The target, a nitrogen fixation protein from Pseudomonadota: MKIGVTSQNLRTITGHASKARSFLMYEWTAEQAVQSVEPLELSMEMSIHAWDKRGDHPLLALDYLITGPCGKSFINQMKQYGVRVRTTDETDPLLAVQQLVAAVVPWAANPVRGA

The starting binder, a nanobody (VHH): EVQLVESGGGLVQAGGSLGLSCSASGLTISNYVLGWYRQAPGKQREFVARISDSGRIFYADTVKGRFTISRDNAKNTVYLQMNSLKPEDTAVYYCSSFNILGNTYWGQGTLVTVSS

Predicted structure:
């Protein structure tokens, strides 16, 4: 399960997801729980807002995108690409990711229990 | 060196079926999102189908119910089964792969021609 977090400063959760270019990236597995992976930095033309939609986009590899508050139009747009957007008031990226995992994979939050 | 190689293209009658495959080398597809795009003569390349590394599947509206994408990670291969083919499905079909780091790869394409 792959989770992105909109983070323009690479420290806290930020908004403006459609124009954002910097994302903290996480992977969850039953074996390793939540792991941080290398952040994603997009060129200006590859923000969702500017993207020409003629090929693949790295954000489409995500299962979930966590962001500051945003409008329904962005959420619906990302849903069409297969990315579930979750908004949050949380400012700590890792805490938000852990809360998301607990909500969507409650039976497998502990790898030993998910066997 | 990463390579994606499509096969299975050809000439088929309208209403017929055709199966495409795309074999990867130089990467292990298990961590990659795999997709199919197509480009008809004189048109822009368009999205056809995508399958995530977790197995979630998405189709363009124009192919829903007729096309089926699948992946076999053990064979390092992605497939596109095309049924109920129409002349408008005539195009060069491209396999693609990408990951969350932005590594992106394309095949050379395979021609599908659907005659009326």
């Amino acid at each position: 399960m792959k989770i992105g977090v909109t983070s323009q400063n690479l420290r806290t959760i930020t908004g403006h997801a459609s124009k954002a270019r910097s994302f903290l990236m996480y992977e969850w597995t039953a074996e390793q729980a939540v792991q941080s992976v290398e952040p994603l930095e997009l060129s200006m033309e590859m923000s969702i807002h500017a993207w020409d939609k003629r090929g693949d986009h790295p954000l489409l590899a995500l299962d979930y995108l966590i962001t500051g508050p945003c409008g329904k139009s962005f959420i619906n747009q990302m849903k069409q690409y297969g990315v579930r957007v979750r908004t949050t008031d949380e400012t700590d990226p890792l805490l938000a990711v852990q809360q998301l995992v607990a909500a969507v994979v409650p039976w497998a939050a502990n790898p030993v229990r998910g066997a | 060196e990463v390579q994606l190689v499509e096969s299975g293209g050809g000439l088929v009658q309208a209403g017929g079926s055709l199966g495409l495959s795309c074999s990867a080398s130089g990467l292990t597809i298990s961590n990659y999102v795999l997709g199919w795009y197509r480009q008809a003569p004189g048109k822009q390349r368009e999205f056809v189908a995508r399958i995530s590394d977790s197995g979630r599947i998405f189709y363009a509206d124009t192919v829903k119910g007729r096309f089926t994408i699948s992946r076999d990670n053990a064979k390092n291969t992605v497939y596109l089964q095309m049924n109920s083919l129409k002349p408008e499905d005539t195009a060069v079909y491209y396999c693609s792969s990408f990951n969350i780091l932005g590594n992106t790869y394309w095949g050379q394409g395979t021609l599908v021609t659907v005659s009326s």

All binding effects here are predictions from computer-generated structures, not measurements. Numbering runs sequentially along each chain rather than by an antibody scheme.

The site centers on the target loop from Arg54 to Leu62, flanked by strand residues Lys2 and Met25, a loop around Glu38, and a helix end at Tyr81. Initially, the binder's framework residues Tyr37, Gln44, Arg45 and Trp106 meet target residues Arg54 to Asp56. Among the binder's variable loops, CDR1 touches target Ala61, CDR2 reaches target Lys2, Asp63 and Gly82, and CDR3 lies along the central loop.

## Round 1: Asn99

What does tryptophan in place of Asn99 do in the binder's CDR3?

The substitution is predicted to be strongly deleterious and is dropped. Asparagine only grazes target Pro58 and Ala61. With tryptophan, the complex cannot be modelled reliably, so crowding is only a possible explanation.

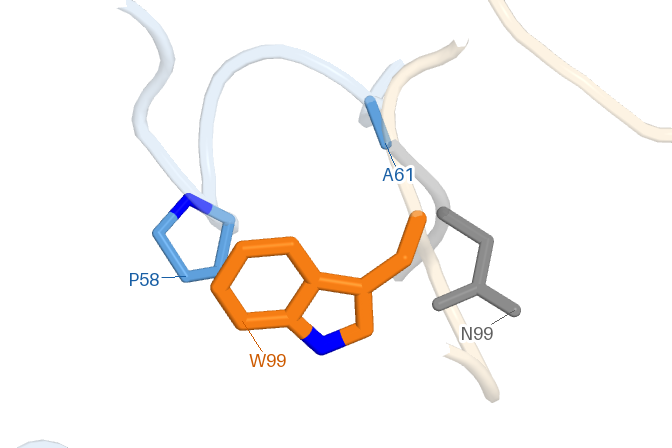
Tryptophan (orange) in place of binder Asn99 (gray), with target Pro58 and Ala61 (blue). Throughout, dashed lines are the polar contacts of just the one model drawn; the discussion ignores those that don't recur across predictions.

## Round 2: Leu101

How does the binder fare with arginine in place of Leu101, also in CDR3?

This is predicted to be beneficial, giving a new best design so far. Leucine hardly reaches target Glu38 and Leu40, whereas arginine rests against Glu38 and hydrogen-bonds to the backbone of Glu38 and Pro39. Its length and polar tip probably suit this acidic edge.

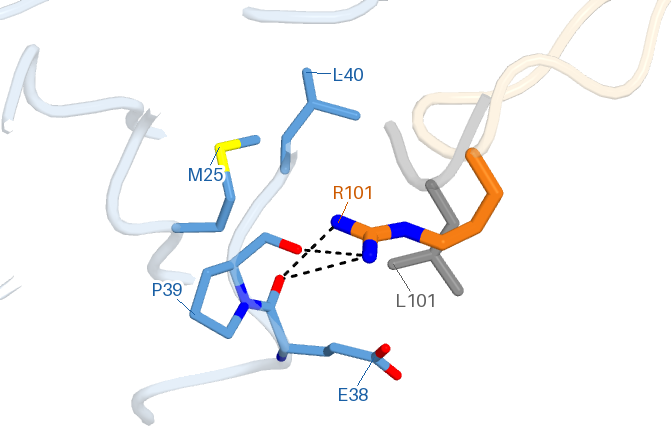
Arginine in place of binder Leu101, with target Glu38, Pro39 and Leu40.

## Round 3: Arg101

What follows from glycine in place of the binder's new Arg101?

The predicted effect is deleterious, so arginine stays. Glycine makes no lasting contact, giving up the hydrogen bonds to target Glu38 and Pro39. This suggests that arginine contributes something beyond the removal of leucine.

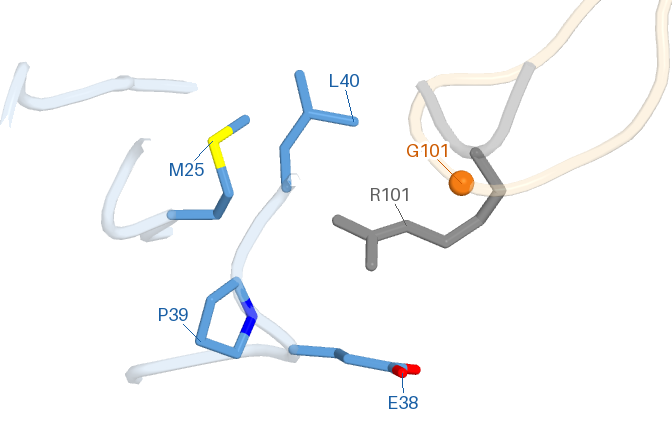
Glycine in place of binder Arg101, with target Glu38, Pro39 and Leu40.

## Round 4: Phe98

What happens with tyrosine in place of Phe98 in the binder's CDR3?

It is predicted to be strongly deleterious, and phenylalanine remains. The original ring lies against target Asp56, His57, Leu60 and Ala61, while the variant has no dependable placement. Even an added hydroxyl may be hard to accommodate here.

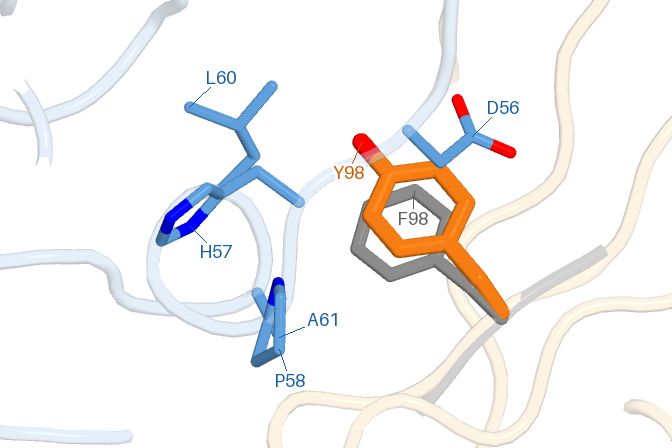
Tyrosine in place of binder Phe98, overlaid on the earlier pose, with target Asp56, His57, Leu60 and Ala61.

## Round 5: Ile100

How does methionine in place of Ile100 affect the binder?

Predicted to be beneficial, this CDR3 substitution joins Arg101 in the best design so far. Isoleucine touches target Met25, Ala61 and Leu62. Methionine keeps Met25 and Leu62 and exchanges Ala61 for Lys2 and Glu27, so a longer, flexible chain may fit better across the target's strands. Binder Tyr37 also regains a backbone hydrogen bond to target Asp56.

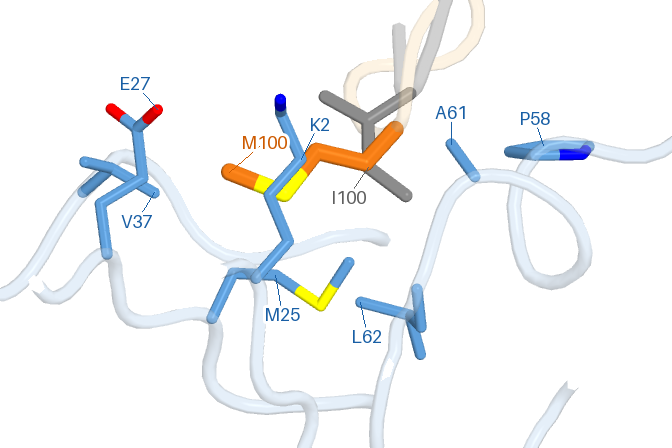
Methionine in place of binder Ile100, with target Lys2, Met25, Glu27 and Leu62.

## Round 6: Gly102

What is the effect of serine in place of Gly102 in the binder's CDR3?

Serine is predicted to be strongly deleterious and is discarded. Glycine brushes target Leu40 and Pro58, and serine finds no consistent partner. The contacts do not explain so large a setback.

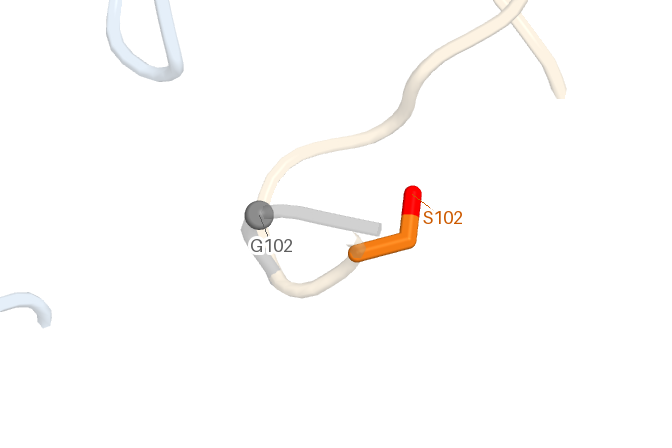
Serine in place of binder Gly102, with the old binder overlaid on the new pose and no target residue near enough to draw.

## Round 7: Phe58

In the binder's CDR2, what does leucine in place of Phe58 do?

The change is predicted to be neutral, and phenylalanine is retained. The ring covers target Tyr81 and Gly82, whereas leucine touches only Tyr81. A smaller hydrophobic group seems adequate, although a new salt bridge from binder Arg50 to target Asp56 may offset lost packing.

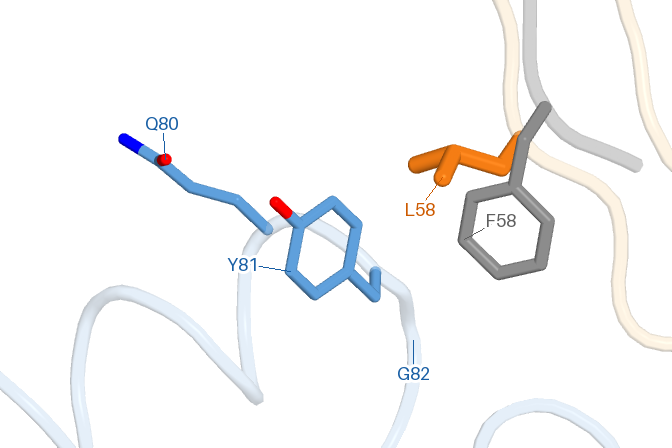
Leucine in place of binder Phe58, with target Gln80, Tyr81 and Gly82.

## Round 8: Gly102

How does the binder respond to asparagine in place of Gly102?

The prediction is neutral, so glycine stays. Asparagine settles against target Pro58, which glycine only skims, with no evident gain. The position can therefore accept a side chain, despite the result with serine.

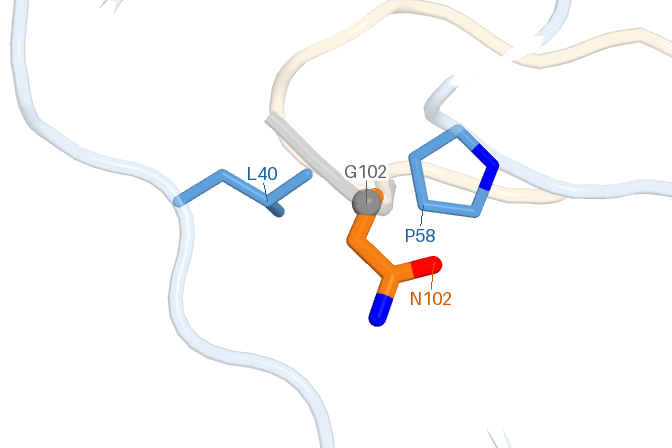
Asparagine in place of binder Gly102, with target Leu40 and Pro58.

## Round 9: Gly102

What about leucine in place of the binder's Gly102?

Leucine is predicted to be strongly deleterious and is not kept. It makes hydrophobic contact with target Leu40 and Pro58, but binder Met100 loses target Leu62. Perhaps CDR3 shifts, though neither size nor polarity alone explains why asparagine is tolerated while serine and leucine are not.

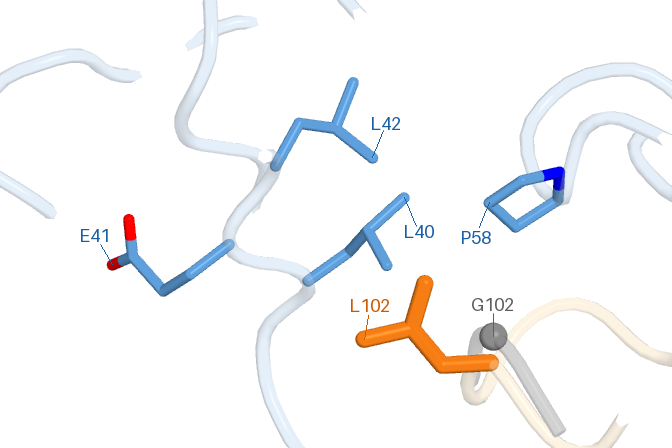
Leucine in place of binder Gly102, with target Leu40, Glu41, Leu42 and Pro58.

## Round 10: Ser96

What comes of histidine in place of Ser96, at the base of the binder's CDR3?

A strongly deleterious effect is predicted, and serine remains. Serine hydrogen-bonds to target Asp56, while histidine merely presses against it. Binder Tyr37 also loses its hydrogen bonds to that aspartate, suggesting that the larger ring disrupts a closely fitted polar network.

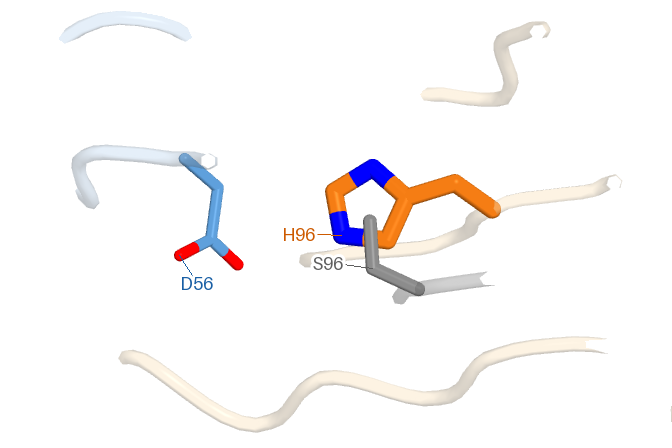
Histidine in place of binder Ser96, with target Asp56.

## Round 11: Phe58

How does histidine in place of the binder's Phe58 compare?

It is predicted to be deleterious and is set aside. Histidine keeps contact with target Tyr81, touches Gln80 and hydrogen-bonds to its backbone, but leaves Gly82. Since leucine also leaves Gly82 and is tolerated, the likelier cost is reduced hydrophobic character beside Tyr81.

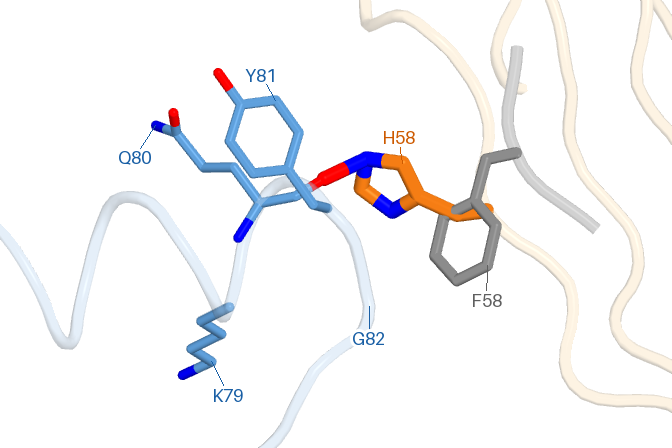
Histidine in place of binder Phe58, with target Gln80, Tyr81 and Gly82.

## Round 12: Arg50

What happens with phenylalanine in place of Arg50 in the binder's CDR2?

This is predicted to be strongly deleterious, so arginine stays. Arginine has only glancing contact with target Leu60 and Tyr81, yet the variant yields no trustworthy arrangement of the complex. Those light contacts do not account for the loss.

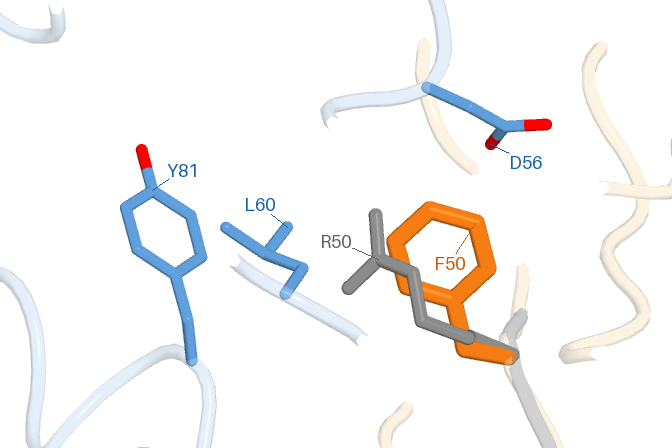
Phenylalanine in place of binder Arg50, overlaid on the earlier pose, with target Asp56, Leu60 and Tyr81.

## Round 13: Phe98

Now that the binder carries Met100, what does tyrosine in place of Phe98 do?

Again it is predicted to be strongly deleterious and is dropped. This time tyrosine can be placed: it touches target Asp56, Leu60 and Ala61 and hydrogen-bonds to the Leu60 backbone, but loses His57 and Pro58. Satisfying the hydroxyl may pull the ring out of its broader fit.

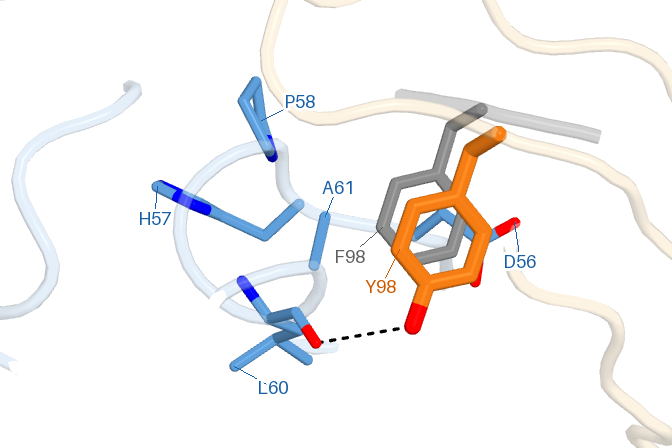
Tyrosine in place of binder Phe98, with target Asp56, His57, Pro58, Leu60 and Ala61.

## Round 14: Ser54

What is the result of asparagine in place of Ser54 in the binder's CDR2?

The substitution is predicted to be neutral and is not carried forward. Serine scarcely meets target Asp63, while asparagine hydrogen-bonds to it. The new bond may do little more than replace bonds to water.

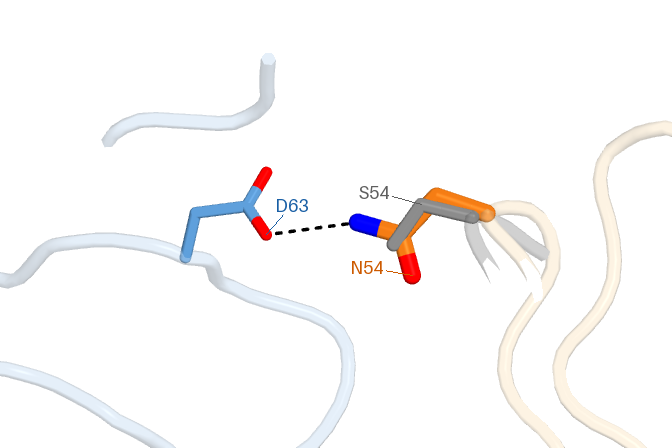
Asparagine in place of binder Ser54, with target Asp63.

## Round 15: Phe98

How does the binder fare with arginine in place of Phe98?

Arginine is predicted to be strongly deleterious, leaving phenylalanine in position. The ring spans target Asp56, His57, Pro58, Leu60 and Ala61, and no reliable complex emerges with arginine. Despite the nearby aspartate, this surface appears to prefer a nonpolar ring to a positive charge.

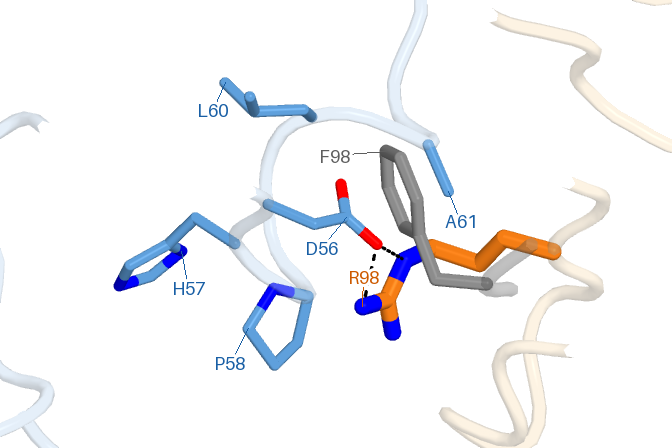
Arginine in place of binder Phe98, with target Asp56, His57, Pro58, Leu60 and Ala61.

## Round 16: Met100

What follows from valine in place of the binder's Met100?

The predicted effect is deleterious, and methionine is kept. Valine touches target Lys2 and Ala61 but misses Met25, Glu27 and Leu62. Together with the isoleucine comparison, this suggests that shorter, branched side chains lack the reach this patch favors.

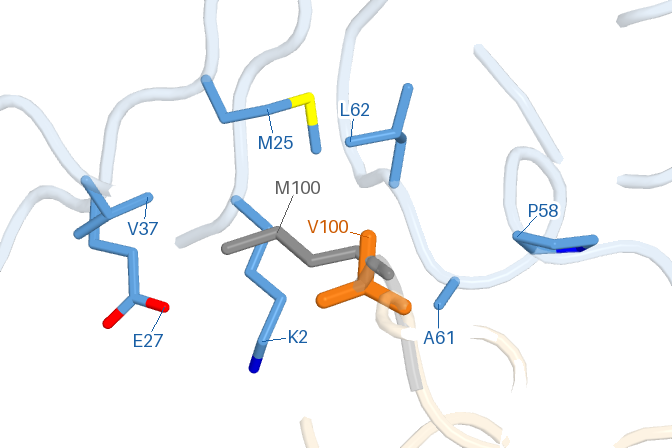
Valine in place of binder Met100, with target Lys2, Met25, Glu27, Ala61 and Leu62.

## Round 17: Arg50

What does histidine in place of the binder's Arg50 do?

Histidine is predicted to be strongly deleterious and is discarded. Arginine only brushes target Leu60 and Tyr81, but the variant cannot be placed with confidence. As neither ring can stand in for it, arginine's flexibility or its charge near target Asp56 may matter.

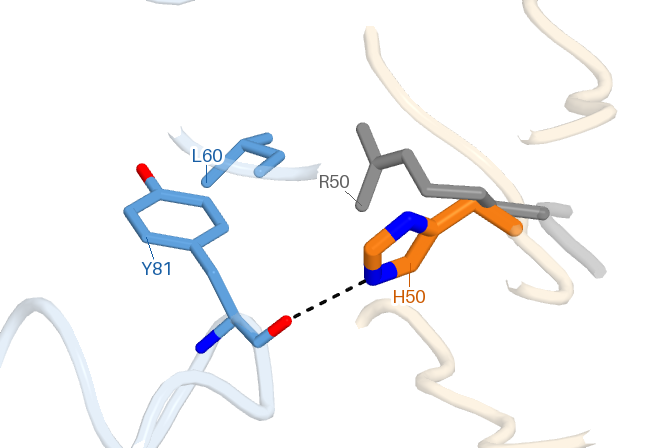
Histidine in place of binder Arg50, with target Leu60 and Tyr81.

## Round 18: Ser52

What comes of lysine in place of Ser52 in the binder's CDR2?

Lysine is predicted to be beneficial and is adopted. Serine has no regular partner, whereas lysine lies against target Ala61 and hydrogen-bonds to the backbone of Leu60, Leu62 and Gly82. Its charged tip probably suits the carbonyl oxygens gathered between these loops. Binder Arg50 also gains a salt bridge to target Asp56.

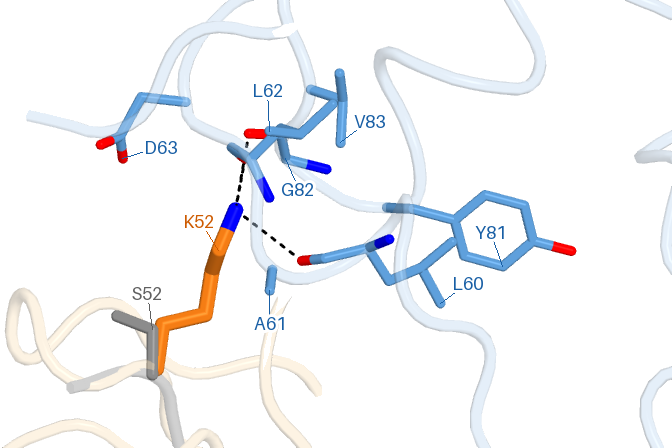
Lysine in place of binder Ser52, with target Leu60, Ala61, Leu62 and Gly82.

## What the predictions favor

The best design overall: EVQLVESGGGLVQAGGSLGLSCSASGLTISNYVLGWYRQAPGKQREFVARIKDSGRIFYADTVKGRFTISRDNAKNTVYLQMNSLKPEDTAVYYCSSFNMRGNTYWGQGTLVTVSS

It carries lysine in place of Ser52, methionine in place of Ile100 and arginine in place of Leu101. Together these are predicted to be strongly beneficial relative to the start, and the interface is modelled with confidence.

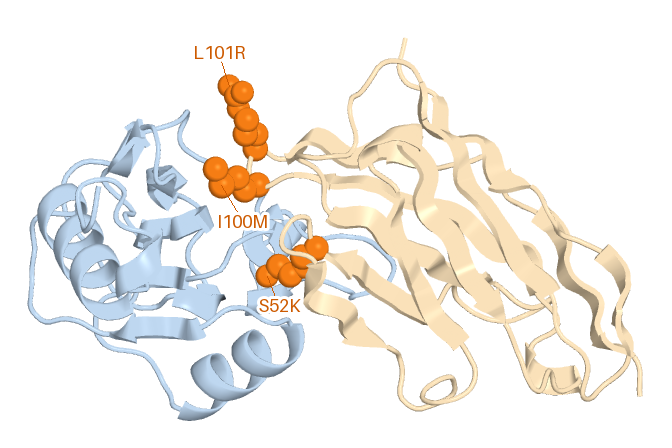
The final complex, with the target pale blue, the binder pale orange and the substituted side chains as orange spheres.

At the center, the predictions favor phenylalanine at binder position 98, lying along the target loop from Asp56 to Ala61. Target Asp56 is held by the hydroxyls of binder Tyr37 and Ser96 and the charge of binder Arg50.

Around that core, they favor long side chains on the binder: lysine at 52 to reach the target's backbone oxygens, methionine at 100 to cover target Lys2, Met25 and Leu62, and arginine at 101, which forms a salt bridge with target Glu38 in the final model. Binder position 58 suits a hydrophobic residue against target Tyr81.

They disfavor tyrosine or arginine at binder position 98, histidine at 96 or 58, phenylalanine or histidine at 50, tryptophan at 99, serine or leucine at 102, and shortening at 100 or 101. An added hydrogen bond or hydrophobic contact does not by itself improve predicted binding, especially when existing contacts are lost along the way.